The starting design is a nanobody that sits against a phosphoesterase from Bacillota, mainly through its CDR3 loop. Every structure and outcome described here comes from a model's prediction, not from an experiment.

Target sequence: MRLGVISDTHGVLRDEVIKNLEGCDYIIHAGDVGGEEIIKRLDKIARTFVVRGNNDGDSWGIKLPYYKEIEMDETLIYVVHKKDDIPSELREVDLVIYGHSHKYSEERIDNIIYLNPGSCGRKRFSLPLTMAIVDINIDRIDIRKIDIEG

Starting nanobody: QVQLQESGGGLVQPGGSLRLSCAASGFTHDNYDDYWVRQAPEKGLEWVSTISSDGGTTYYKDSVKGRFTVSRDNAKNTLYLQMNSLKPEDAAQYYCARLVELDSGLRYRKYRGQGTQVTVSS

Co-folded model of the target and the binder:
């Protein structure tokens, strides 16, 4: 199973991002979307799961949940926008996906993978644009960082 | 008790056709997606196709696009996979799966059937 994992689009969905999402089974957006049109375009590629970011404050964005739990192929995924909002107890969670900082990060702590795909939307000074492809198999999770040229 | 039961597998020659069925029972939720996934010997699970609960949205793996058609009959609670122009690389155990939306979209859970075998040989 292949997940396209993105965050912090802030109203910009780049052609290179769309191309890398083609062929994914699902898309996960960790928040700060910047408008409903972004999700509508992603849904044309694959089923998209989205959580509310701190800048999703318009009439559409306030309807988004702050977190999601997704259980697939015995893998439990927890999605939230801010790292500080990750629950202190994560029963049986294998993968946590978050965003907010616009900085790619991939850490393994106590058999849980914590992934921030970085930002793939608006360029923020010296921070690179990034996304992740996550391949979930029966007994492993493979993560590939993808650098976006813009 | 929720259940997914696949049927329609068998032996077919290359270029042949098969139609798989998946009977769903015991599900009470209105929001879900249905999937066909497959597993060849000594390989992981591979996604094949997705269909929405109303049948309005379909997705396909590139290697099967144009050859396979996913469909559903909601009156019979049955999912179908029409497989045409079968190739040796399509031989696998085929499973149907259902991703169910729970808690008003806060949680999702995937259920999977026991599978049906598709064999492609001359």
């Amino acid at each position: 199973m292949r997940l396209g994992v993105i965050s912090d689009t802030h109203g910009v969905l780049r052609d290179e991002v769309i191309k890398n999402l083609e062929g994914c089974d699902y898309i996960i957006h960790a928040g700060d979307v910047g408008g409903e049109e972004i999700i509508k375009r992603l849904d044309k590629i694959a089923r998209t799961f989205v959580v509310r970011g701190n800048n999703d404050g318009d009439s559409w964005g306030i309807k988004l949940p702050y977190y999601k739990e997704i259980e697939m192929d015995e893998t439990l995924i927890y999605v939230v926008h801010k790292k500080d909002d990750i629950p202190s107890e994560l029963r049986e969670v294998d993968l946590v996906i978050y965003g907010h900082s616009h900085k790619y990060s991939e850490e393994r702590i106590d058999n849980i993978i914590y992934l921030n795909p970085g930002s793939c939307g608006r360029k923020r000074f010296s921070l690179p644009l990034t996304m992740a492809i996550v391949d979930i198999n029966i007994d492993r999770i493979d993560i590939r960082k993808i650098d976006i040229e813009g | 008790q929720v259940q997914l039961q696949e049927s329609g597998g068998g032996l077919v020659q290359p270029g042949g056709s098969l139609r798989l069925s998946c009977a769903a029972s015991g599900f009470t939720h209105d929001n879900y997606d249905d999937y066909w996934v497959r597993q060849a010997p000594e390989k992981g699970l591979e996604w094949v196709s997705t269909i929405s609960s109303d049948g309005g949205t379909t997705y396909y793996k590139d290697s099967v696009k144009g050859r396979f058609t996913v469909s559903r009959d909601n009156a019979k609670n049955t999912l179908y996979l029409q497989m045409n122009s079968l190739k040796p690389e399509d031989a696998a155990q085929y499973y149907c799966a259902r991703l169910v939306e729970l808690d008003s979209g806060l949680r999702y859970r995937k259920y999977r059937g026991q599978g049906t075998q598709v064999t492609v040989s001359s």

Residues are numbered sequentially along each chain, not by an antibody scheme. In CDR3, the binder's L106, Y108 and K110 form backbone hydrogen bonds with a target strand at E69 and E71, while its R107, R109, K110 and framework R112 form salt bridges along the target's acidic E69, E71 and D73. Elsewhere, the binder's D33 pairs with target R47, its Y35 and W47 rest on target Y26 and D25, and its Y59 lies along target residues D43 to A46.

## Trial 1: D33Y

The swap is D to Y at position 33, in CDR1. The variant is predicted to bind the target worse than the starting design. The aspartate forms a salt bridge with target R47, which a neutral tyrosine cannot do, and the variant has no reliable modelled placement. The starting nanobody remains the working design.

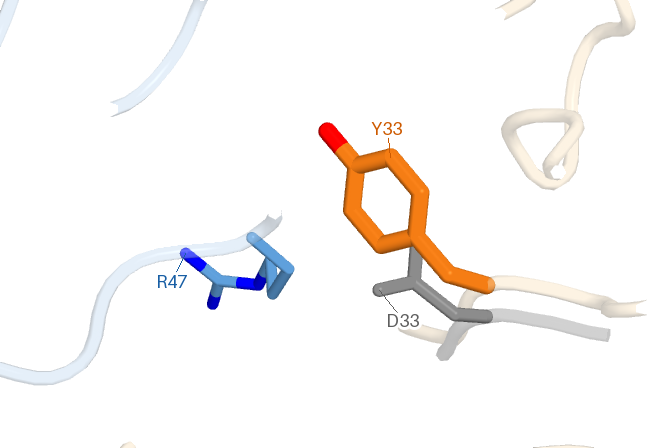
D33Y beside target R47, with the old side chain in gray, the new one in orange and the target residue in blue. Throughout, dashed lines are the polar contacts of just the one model drawn; some don't hold up in repeat predictions, and the text doesn't count them.

## Trial 2: R107N

With R to N at position 107, in CDR3, the variant is expected to bind less avidly than the working design. The arginine lies against target E69 and pairs with its charge. Asparagine is shorter and neutral, which may explain the loss, though its own contacts cannot be predicted with confidence. R107 stays.

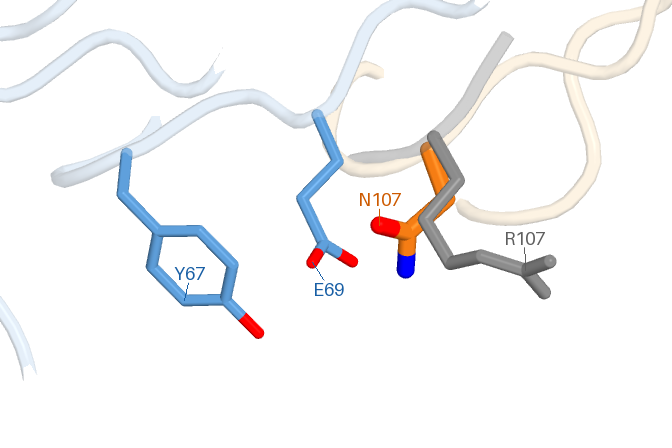
R107N, shown with target Y67 and E69.

## Trial 3: R107Y

The complex bearing R to Y at position 107 is predicted to be looser than that of the working design. No dependable arrangement emerges for it. Tyrosine offers bulk without charge, so size alone seems unable to replace the salt bridge to target E69. The swap is dropped.

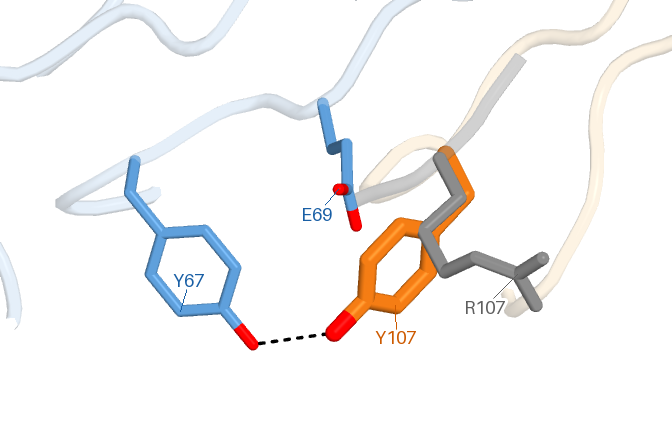
R107Y, shown with target Y67 and E69.

## Trial 4: D33S

This trial swaps D to S at position 33. Next to the working design, the variant is computed to bind worse. Its position on the target is uncertain, but small serine and large tyrosine both fall short, which points to the missing negative charge opposite target R47. D33 stays.

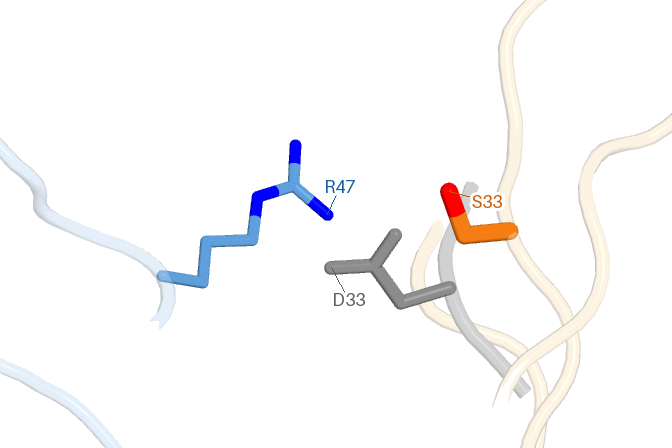
D33S beside target R47.

## Trial 5: D54N

The variant with D to N at position 54, in CDR2, is predicted to bind about as well as the working design. Neither residue keeps a lasting contact with the target, so removing this charge presumably leaves the interface undisturbed. The swap is not adopted.

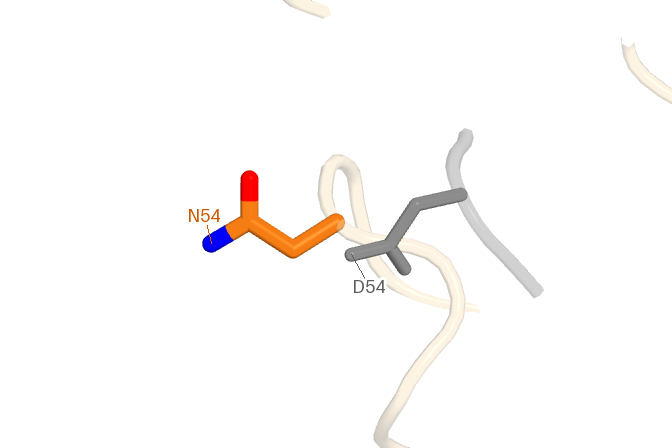
D54N, with no target residue close enough to draw.

## Trial 6: L106Y

With L to Y at position 106, in CDR3, the variant is expected to bind more avidly than the working design. Both residues rest against target P65 and Y67 and make a backbone hydrogen bond with target E69. An aromatic side chain may suit those rings better than leucine does, but the contacts are unchanged and do not explain the gain. Y106 enters the working design.

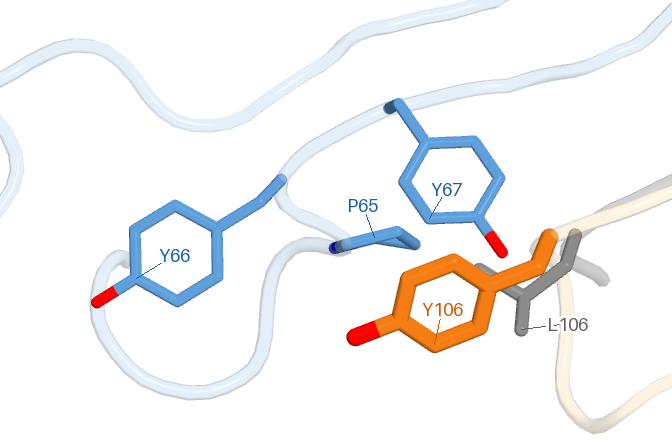
L106Y, shown with target P65, Y66 and Y67.

## Trial 7: R107G

The complex bearing R to G at position 107 is predicted to be far looser than that of the working design. Glycine removes the side chain that pairs with target E69, and the binder can no longer be placed reliably. Added flexibility may also unsettle the backbone pairing on either side. R107 is retained.

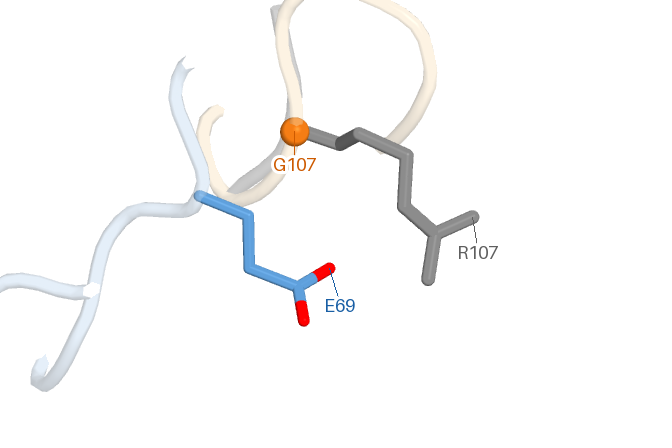
R107G beside target E69.

## Trial 8: K110P

The swap is K to P at position 110, in CDR3. Next to the working design, the variant is computed to bind far better. The lysine makes a backbone hydrogen bond with target E71, touches M72 and forms a salt bridge with D73, whereas proline simply rests against E71. Farther away, binder Y59 gains contact with target R47 and framework K61 pairs with target D25, while binder Y35 leaves target Y26.

The local contacts alone would suggest a loss. Proline restricts the backbone, however, and may hold CDR3 in a shape that seats the rest of the nanobody better. P110 joins Y106 in the working design.

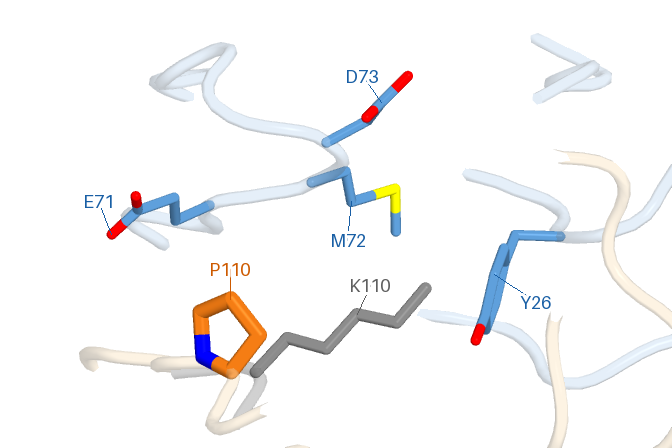
K110P, shown with target Y26, E71, M72 and D73.

## Trial 9: D54N

D to N at position 54 is now made on the design carrying Y106 and P110. The variant and the working design are predicted to bind about equally. Once again, neither side chain engages the target steadily, and D54 stays.

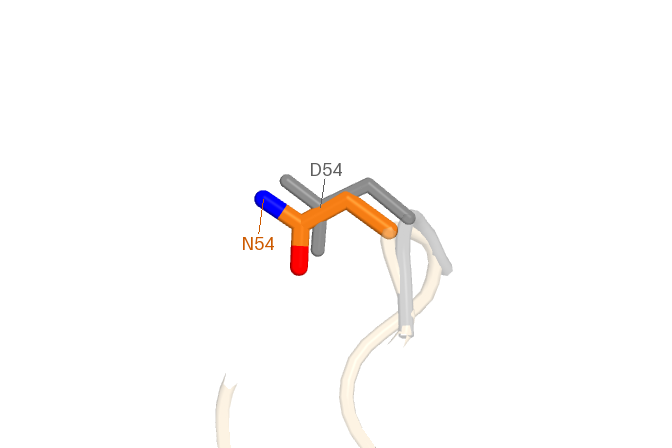
D54N, with no target residue near enough to appear.

## Trial 10: S52R

With S to R at position 52, in CDR2, the variant is expected to bind more avidly than the working design. Serine has no stable partner on the target, but the longer arginine reaches target D43 for a salt bridge and lies against target R47. Binder D33 also settles against R47, adding to their existing charge pair. The two arginines bring like charges together, a cost the new contacts apparently outweigh. R52 is carried forward.

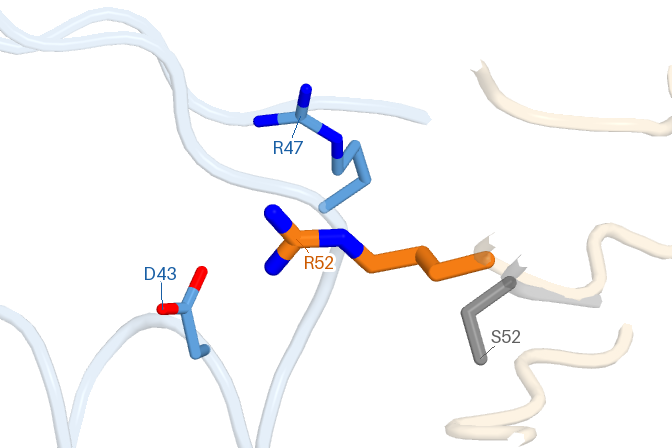
S52R, shown with target D43 and R47.

## Trial 11: D33Y

D to Y at position 33 returns, on the updated working design. The resulting complex is predicted to be far looser. Tyrosine still touches target R47, but a hydrogen bond replaces the salt bridge, and binder R52 and Y59 both lose contact with R47. The aspartate's charge may therefore hold R47 where these other residues can use it. D33 stays.

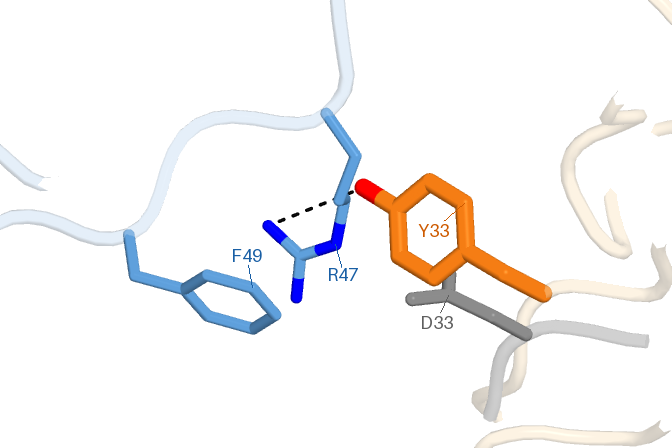
D33Y, shown with target R47 and F49.

## Trial 12: Y108Q

This trial swaps Y to Q at position 108, in CDR3. Next to the working design, the variant is computed to bind far worse. The tyrosine nestles against target F49, K68 and I70 while its backbone bonds to E69 and E71. The variant yields no trustworthy arrangement, but a flexible, polar glutamine probably covers this largely hydrophobic patch poorly. Y108 is kept.

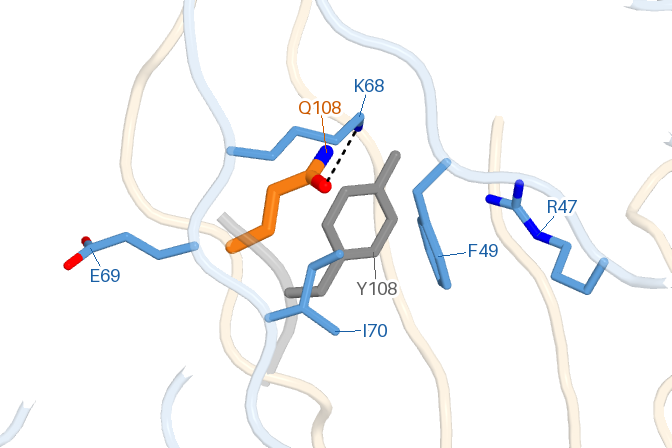
Y108Q, shown with target R47, F49, K68, E69 and I70.

## Trial 13: P110K

P to K at position 110 restores the original residue, and the variant is predicted to bind far worse than the working design. Lysine recovers the backbone hydrogen bond to target E71 and the contact with M72. Binder Y35 returns to target Y26, and binder R109 and R112 form salt bridges with target E71 and D73.

Yet binder D33, R52 and Y59 all lose their close fit against target R47. Together with trial 8, this suggests that the seating around R47 is worth more than the recovered contacts. P110 stays.

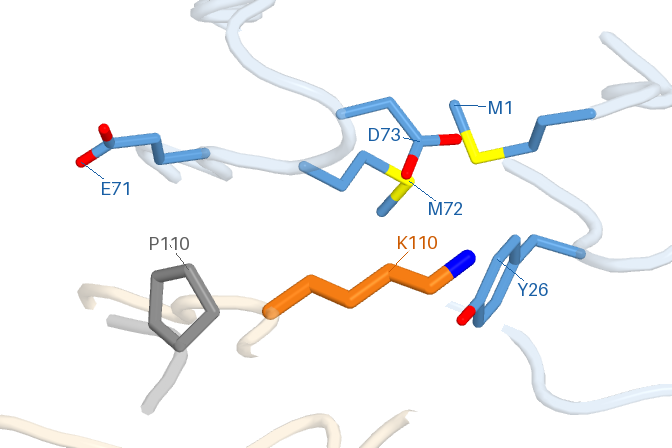
P110K, shown with target M1, Y26, E71, M72 and D73.

## Trial 14: Y106S

With Y to S at position 106, the variant is expected to bind about as well as the working design. Serine gives up target P65 but keeps the contact with Y67 and the backbone bond to E69. An aromatic ring thus seems unnecessary here, which weakens that explanation for trial 6. With no predicted gain, Y106 stays.

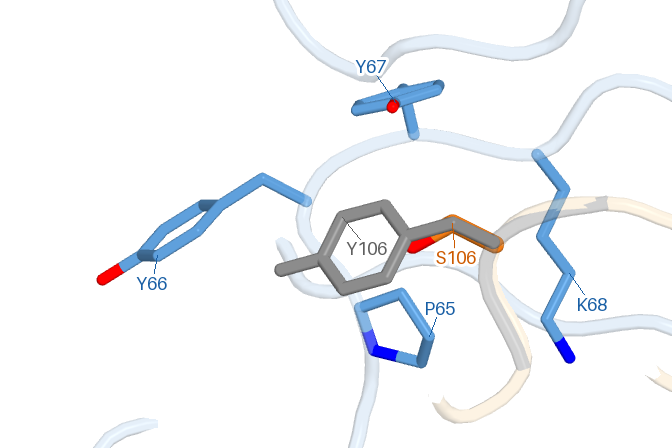
Y106S, shown with target P65, Y66, Y67 and K68.

## Trial 15: Y106N

The complex bearing Y to N at position 106 is predicted to be about as tight as that of the working design. Asparagine also loses target P65, keeps the Y67 contact and the backbone bond to E69, and adds a hydrogen bond to the backbone of Y67. Tyrosine, serine and asparagine all carry a polar group that leucine lacks, though the contacts do not establish this as the reason they fare alike. Y106 is retained.

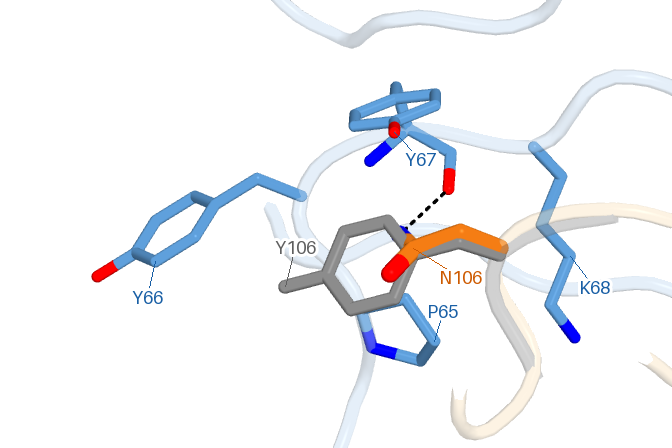
Y106N, shown with target P65, Y66, Y67 and K68.

## The final design

The best design overall combines L to Y at position 106, K to P at position 110 and S to R at position 52. It is predicted to bind far better than the starting nanobody, and its interface is modelled with confidence.

Final sequence: QVQLQESGGGLVQPGGSLRLSCAASGFTHDNYDDYWVRQAPEKGLEWVSTIRSDGGTTYYKDSVKGRFTVSRDNAKNTLYLQMNSLKPEDAAQYYCARLVELDSGYRYRPYRGQGTQVTVSS

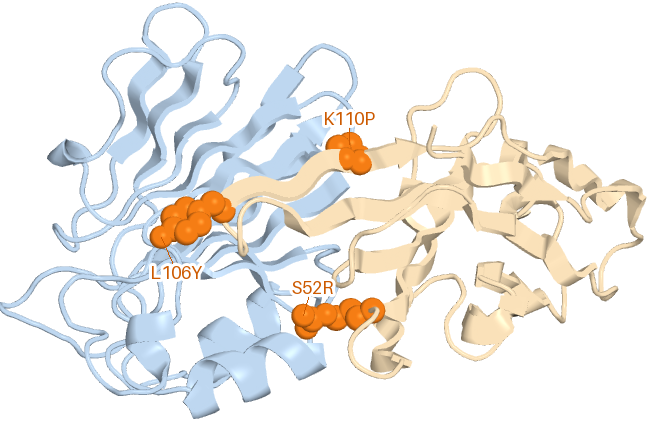
The whole final complex, with the target in pale blue, the binder in pale orange and the side chains that differ from the start as orange spheres.

The predictions favor a binder whose CDR3 backbone pairs with the target strand at E69 and E71. Along that stretch, they favor a positive R107 opposite target E69, an aromatic Y108 against target F49, K68 and I70, and a rigid proline at 110. Binder position 106 is more permissive, accepting tyrosine, serine or asparagine, with tyrosine preferred to leucine. Position 54 takes aspartate or asparagine alike.

Around target R47 and D43, the predictions favor a negative D33 and a long, positive R52. Binder Y59 completes this cluster, while binder W47 and K61 meet target D25 and binder L99 touches target F49, although no trial tests these positions.

The swaps to avoid, by these predictions, are those that neutralize position 33 or 107, trade the ring at 108 for glutamine, or return lysine to 110, even though that restores salt bridges elsewhere.